Ranking nanobody variants against a prevent-host-death protein

The target is a prevent-host-death protein from Bacillota: MSTMVQIGDFFVRLRDQGNRPKLTIWNNTGTKIVSEFISPTTAPSFWDQIGKLTSEDVVEETRALLEKGK

The starting binder is a 120-residue nanobody: QVQLVESGGGLVQAGGSLRLSCAASGFTSDNYGMAWFRRAPGKEREFVAYIDWGWGSSRYTDSVKGRFTISRDHAKNTVSLQMNSLRPEDTAVYYCAKLDEERSWYQIYWGQGTRVTVSA

Folding the sequences together gives this model.
């Protein structure tokens, strides 16, 4: 799975060559603010941090994309 | 050093077509994304189209689905955007972008942009 979406002011890329998706998020100026390997079982505290760095919409849509890519 | 050079912009009437091209250099792997973004007058840069350079999978913003096609040519190291059924709302400076995981720790690599003007 390899995809990119714009969610509000953020550009989100997911790339998964197996069961280790890589999440990358850039802000609207193109600065990389998140770069992590994750999975649907990643701890809730990680998603809380993403929500603080971006928004709840980014978290919700990103997690939906991860489910869709299964 | 990554260099991105766009071409193919111009003035076209609504309903017309243009093909943008992006010549890229300085790549060392296939594990990155390429994209087209655009900036309309008075607006922020917005995502248009994405392609995984290695895998060839693509994604589009909703407003261009069915009208625009992104493609890549590994032999020429180019990414192209075929834009059909153009509308005045497509008027913008179009930027080729590299979404690099290897060479940049913090930013998208942007081209200088090519202007597309769609007249009514």
């Amino acid at each position: 799975m390899s995809t990119m979406v714009q969610i509000g002011d953020f550009f989100v890329r997911l790339r998964d060559q197996g069961n280790r998706p890589k999440l990358t998020i850039w802000n609207n100026t193109g600065t990389k603010i998140v770069s992590e390997f994750i999975s649907p079982t990643t701890a809730p505290s990680f998603w809380d941090q993403i929500g603080k760095l971006t928004s709840e919409d980014v978290v919700e849509e990103t997690r939906a994309l991860l489910e869709k890519g299964k | 050093q990554v260099q991105l050079v766009e071409s193919g912009g111009g003035l076209v009437q609504a309903g017309g077509s243009l093909r943008l091209s992006c010549a890229a250099s300085g790549f060392t792997s296939d594990n990155y994304g390429m994209a087209w973004f655009r900036r309309a007058p008075g607006k922020e840069r917005e995502f248009v189209a994405y392609i995984d350079w290695g895998w060839g999978s693509s994604r589009y913003t909703d407003s261009v689905k069915g009208r625009f096609t992104i493609s890549r040519d590994h032999a020429k190291n180019t990414v192209s955007l075929q834009m059909n059924s153009l509308r005045p709302e497509d008027t913008a400076v179009y930027y080729c972008a590299k979404l690099d995981e290897e060479r940049s720790w913090y930013q998208i690599y942007w081209g200088q942009g090519t202007r597309v003007t769609v007249s009514a």

Residues are numbered sequentially along each chain, not by an antibody scheme. All structures and binding effects here are computed, not measured.

The site is mostly strand, mixing hydrophobic side chains with positive charges. Binder F37, F47, L99 and I108 cover target M4, F11 and W26. The binder's CDR2 loop meets the target's N-terminus, R13 and R15, while CDR3 runs along target G30 to K32. Each mutant is built on and compared with the best design so far, the parent sequence.

The first mutant is G54S/Y106A. Binder G54 has no stable contact, and Y106 shares a backbone hydrogen bond with target K32. Predicted binding increases, making this the parent sequence. S54 and A106 only graze target R15 and K32, respectively, while binder E101 gains a backbone hydrogen bond to K32. Less bulk at 106 may let CDR3 settle differently, though neither substitution is tested alone.

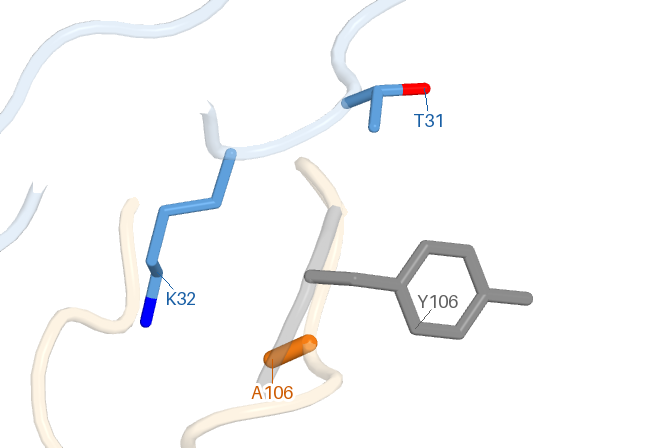
Y106A near target T31 and K32, with the old side chain gray, the new one orange and target residues blue. In every panel, a dashed line is a polar contact in that particular model; the text follows the consensus of the predictions, so the two can differ.

W55E/E101Y/S104W replaces a tryptophan lying against target S2 and R15 to Q17, a glutamate salt-bridged to target R13, and a serine brushing target K32. The model expects greatly diminished binding. No reliable bound structure emerges, perhaps because both a broad aromatic contact and a charge pair disappear.

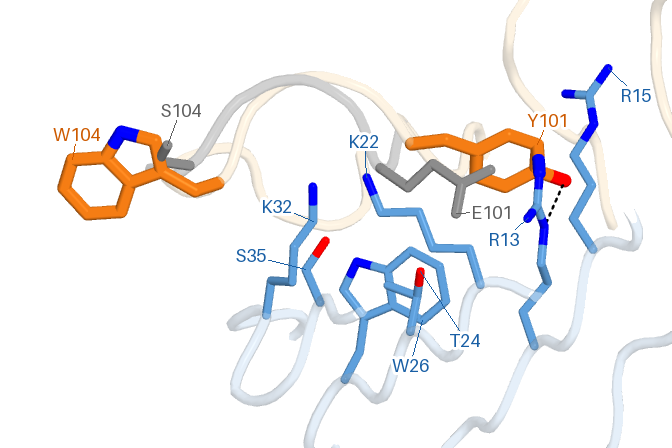
E101Y and S104W, with target R13, T24 and K32.

In Y50H/A106W, the outgoing tyrosine hydrogen-bonds to target S2 and R13 and rests against T3 and M4, while the alanine skims target K32. Predicted affinity falls far below that of the parent sequence. The binder cannot be placed with confidence. Histidine may lack tyrosine's reach, or tryptophan may crowd CDR3.

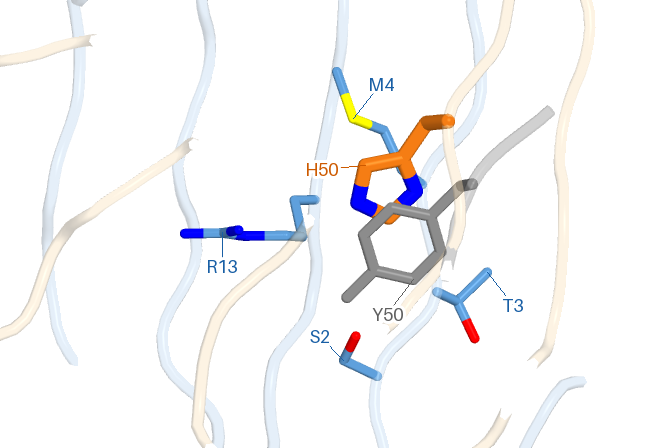
Y50H beside target S2, T3, M4 and R13.

Y50L/R59Y/E101G changes the same tyrosine, an arginine hydrogen-bonded to target T3, and the glutamate that engages target R13 and T24. The computed outcome is a large loss of binding. No dependable pose results, plausibly because neither leucine nor glycine offers target R13 a polar side chain.

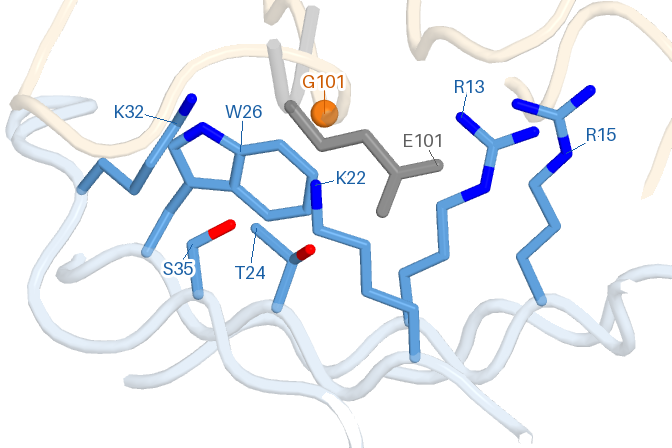
E101G among target residues including R13, K22 and T24.

Y32D/R103E makes two binder positions acidic. Y32 lightly touches target R13, and R103 has a backbone hydrogen bond to target K32. The binder is predicted to attach much less firmly. Its placement is uncertain, and those modest contacts do not explain the drop. Extra negative charge is apparently not enough, even at a positive site.

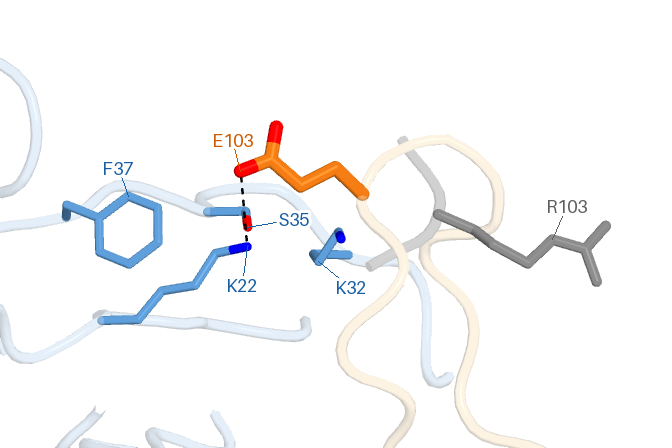
R103E near target K22, K32 and S35.

S104Y/A106G alters two CDR3 residues that only brush target K32. This binder is modelled to grip better and becomes the parent sequence. Y104 lies against target S35 and hydrogen-bonds to E36, G106 pairs its backbone with that of target K32, and binder E101 gains a salt bridge to target K22. The tyrosine's reach or the glycine's flexibility could be responsible.

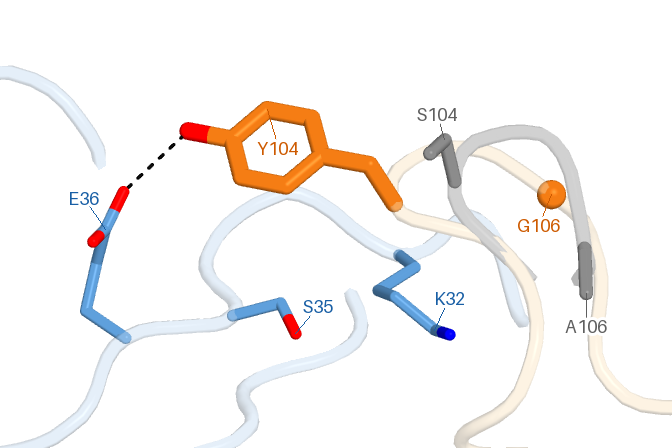
S104Y and A106G with target K32, S35 and E36.

Y50V/R59E removes the tyrosine's hydrogen bonds to target S2 and R13 and reverses the charge of the arginine bonded to target T3. Predicted binding decreases. V50 touches only target M4, E59 meets T3 without a hydrogen bond, and binder D52 and W55 lose packing against target S2. The polar network around CDR2 seems to loosen.

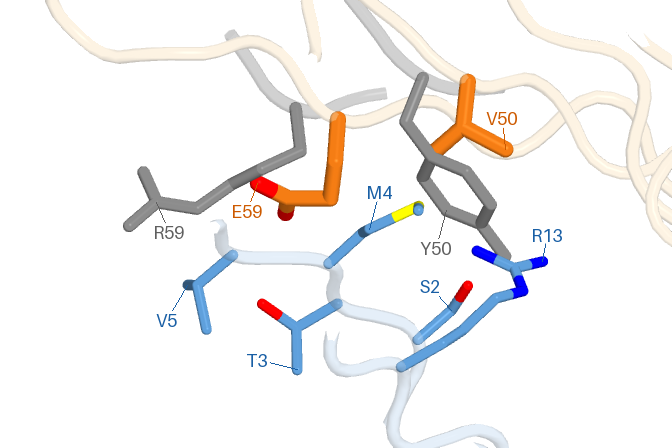
Y50V and R59E beside target S2 to V5 and R13.

G33K/S54Q enlarges two residues in glancing contact with target R13 and R15, respectively. Binding is expected to be much weaker. The model finds no convincing pose. Lysine beside an arginine could be repelled, and either longer side chain might lack room.

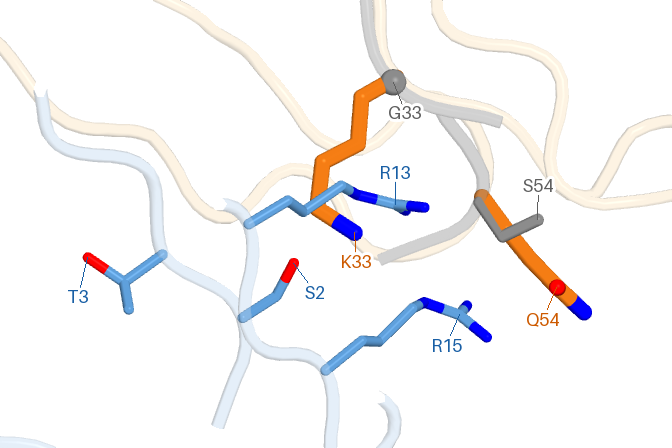
G33K and S54Q laid onto the parent sequence's pose, near target R13 and R15.

D52S/W55D replaces the aspartate that salt-bridges target R13 and R15, along with the tryptophan covering target R15 to Q17. Predicted affinity is far below that of the parent sequence. No trustworthy complex results, suggesting that an acid at 55 cannot make up for losing both the charge at 52 and the ring.

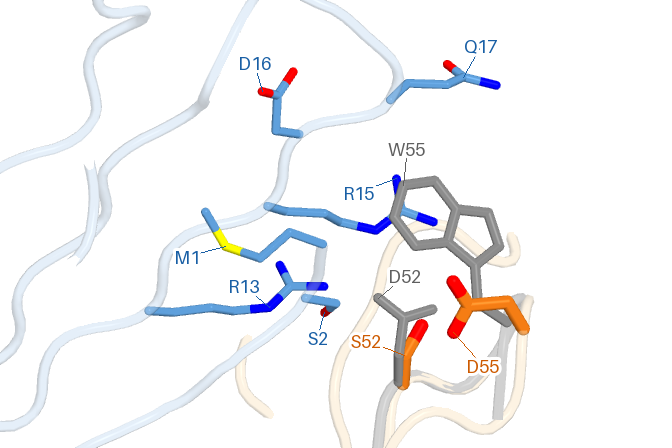
D52S and W55D laid onto the parent sequence's pose, with target S2, R13 and R15 to Q17.

In N31L/E101D, the original asparagine hydrogen-bonds to target R15, and the glutamate pairs with target R13 and K22 and bonds to T24. The predicted result is a large loss of binding. L31 makes no lasting contact, D101 keeps only the R13 bridge, and binder Y50 and D52 lose their polar links to that arginine. Leucine's lack of a polar group and aspartate's shorter reach may both contribute.

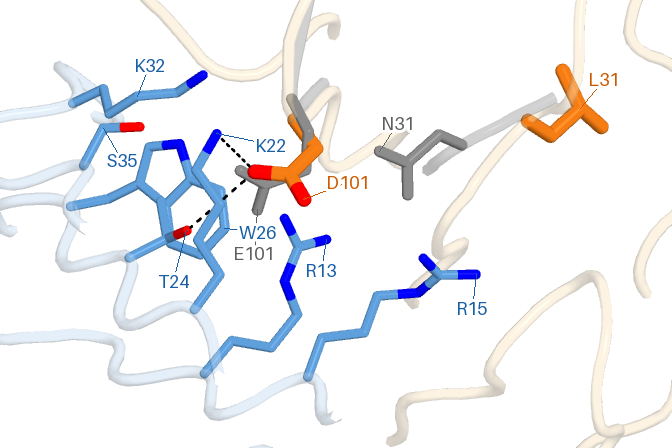
N31L and E101D with target R13, R15, K22 and T24.

D52S/R59N/D100G changes the aspartate bridging target R13 and R15, the arginine bonded to target T3, and an aspartate with a backbone hydrogen bond to target K32. The binder is expected to attach far less firmly. Its position is unresolved, but removing two acids probably weakens the match to this positive surface.

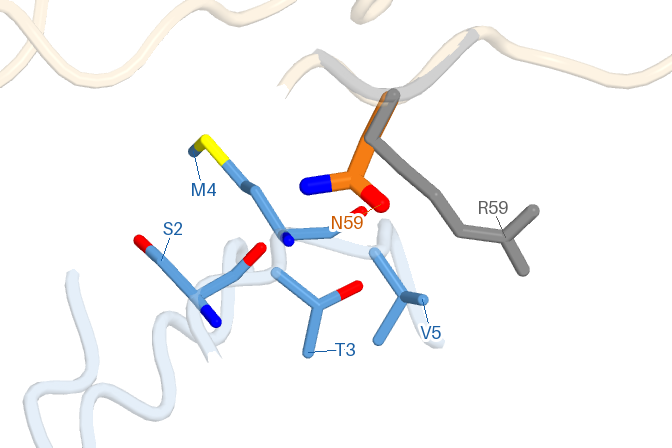
R59N laid onto the parent sequence's pose, beside target S2 to V5.

Y50F/S54T deletes the hydroxyl that bonds to target S2 and R13 and adds a methyl to a serine grazing target R15. The modelled grip is worse. F50 still rests against target M4 and R13 but forms neither hydrogen bond, and T54 has no stable contact. The ring alone seems insufficient, although threonine may share the blame.

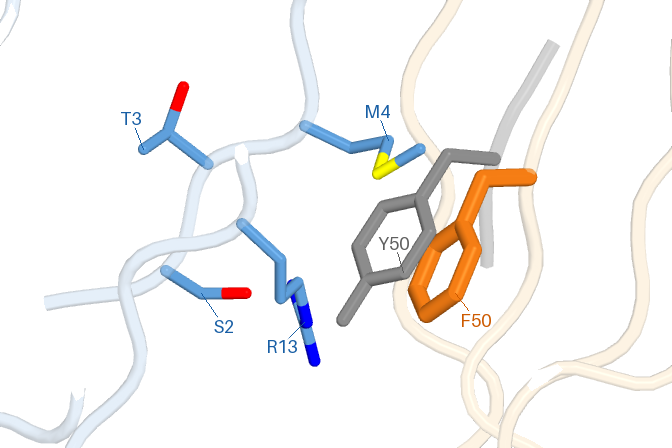
Y50F with target S2, T3, M4 and R13.

G33A/W55T swaps the glycine at the edge of target R13 and the tryptophan spread across target S2 and R15 to Q17. Predicted binding drops sharply. No pose is reliable. Threonine probably cannot cover the same surface, and even alanine might be crowded at 33.

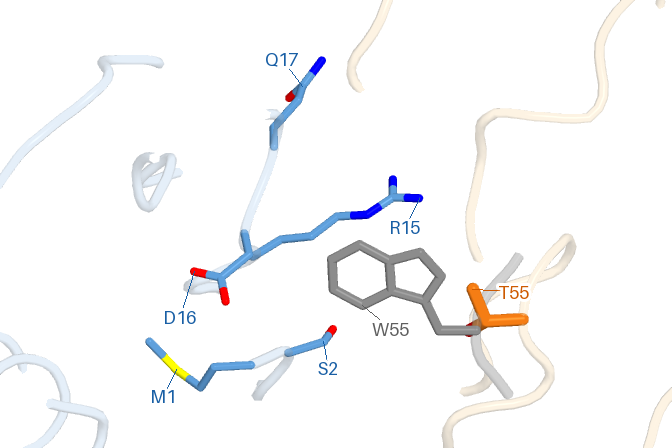
W55T near target M1, S2 and R15 to Q17.

In D30G/Y104S/W105T, the aspartate has no regular target partner, the tyrosine contacts target S35 and E36, and the tryptophan leans on target I33. The model expects improved binding, so this becomes the parent sequence. Binder G30 stays clear of the target, while S104 and T105 merely skim it. Binder N31 gains contacts with target R13 and R15, and D100 gains a salt bridge to target K32, though E101 loses its K22 bridge and T24 contacts. The loops may settle more favorably overall, but the local contacts do not explain the gain.

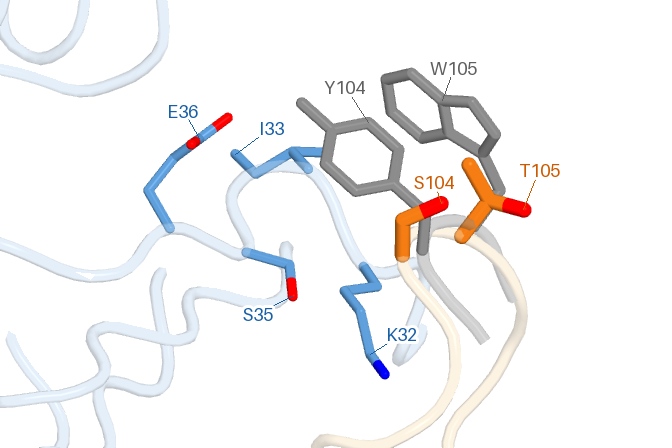
Y104S and W105T with target K32, I33, S35 and E36.

W55Y/G106D replaces the tryptophan over target S2 and R15 to Q17, and the glycine paired with the backbone of target K32. Predicted affinity is lower than that of the parent sequence. Y55 keeps S2 and R15 and bonds to the backbone of target D16, but no longer packs against D16 or Q17. D106 retains the backbone pairing, while binder D100 loses its K32 salt bridge. Either the smaller ring or the added side chain could be costly.

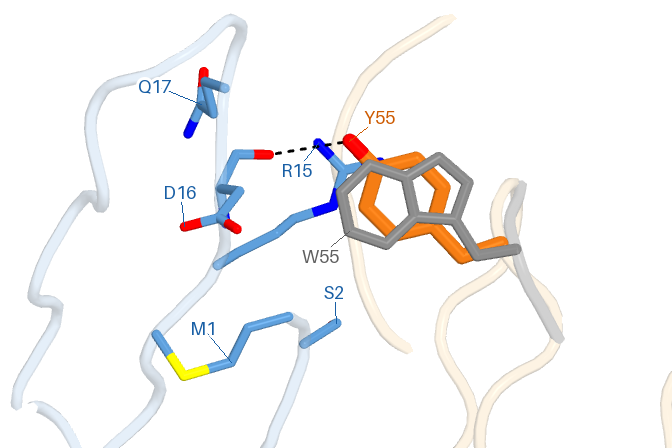
W55Y beside target S2, R15, D16 and Q17.

D100Y/E101Y exchanges the acids salt-bridged to target K32 and R13 for aromatics. The computed outcome is a large loss of binding. The model settles on no clear pose, and the missing charges, the added bulk or both are likely causes.

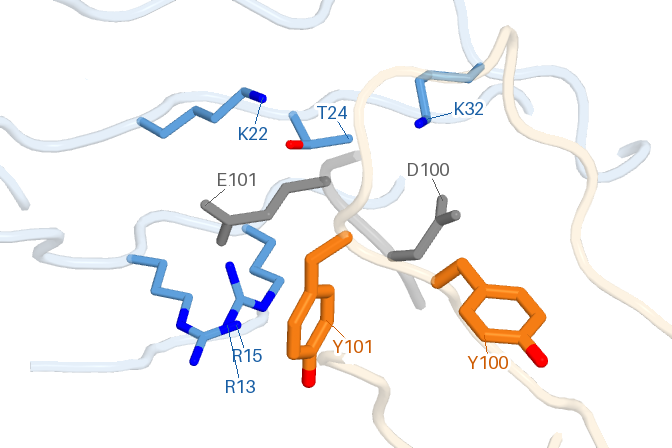
D100Y and E101Y with target R13, K22 and K32.

The best design carries D30G/G54S/W105T/Y106G, with position 104 back at serine, and is predicted to bind far better than the start: QVQLVESGGGLVQAGGSLRLSCAASGFTSGNYGMAWFRRAPGKEREFVAYIDWSWGSSRYTDSVKGRFTISRDHAKNTVSLQMNSLRPEDTAVYYCAKLDEERSTGQIYWGQGTRVTVSA

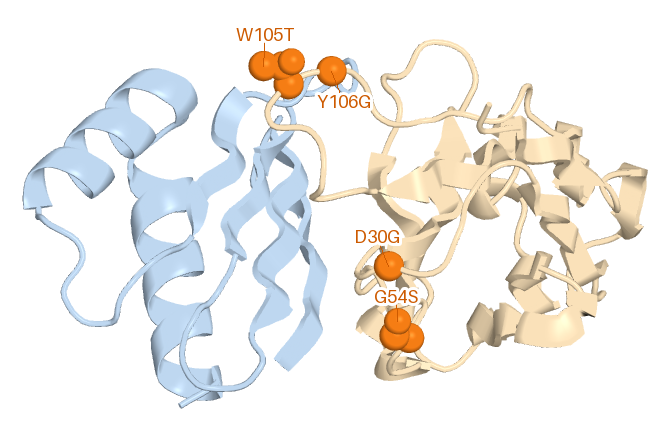
The final complex, with the target pale blue, the binder pale orange and side chains that differ from the start as orange spheres.

Against this target, the predictions favor precisely placed acids: binder D52 for target R13 and R15, D100 for K32, and the longer E101 for R13. Around them, they favor a tyrosine at 50 that both packs and hydrogen-bonds, a broad tryptophan at 55, and polar N31 and R59 facing target R15 and T3. Binder F37, F47, L99 and I108 supply hydrophobic cover for target M4, F11 and W26, though no mutant tests them.

The predictions also favor small residues at binder 104 to 106, where G106 pairs with the target backbone. They disfavor removing the central acids, shrinking the CDR2 aromatics, enlarging G33, or adding acids at 32 and 103 together. Because every mutant combines substitutions, each single-position preference remains an inference.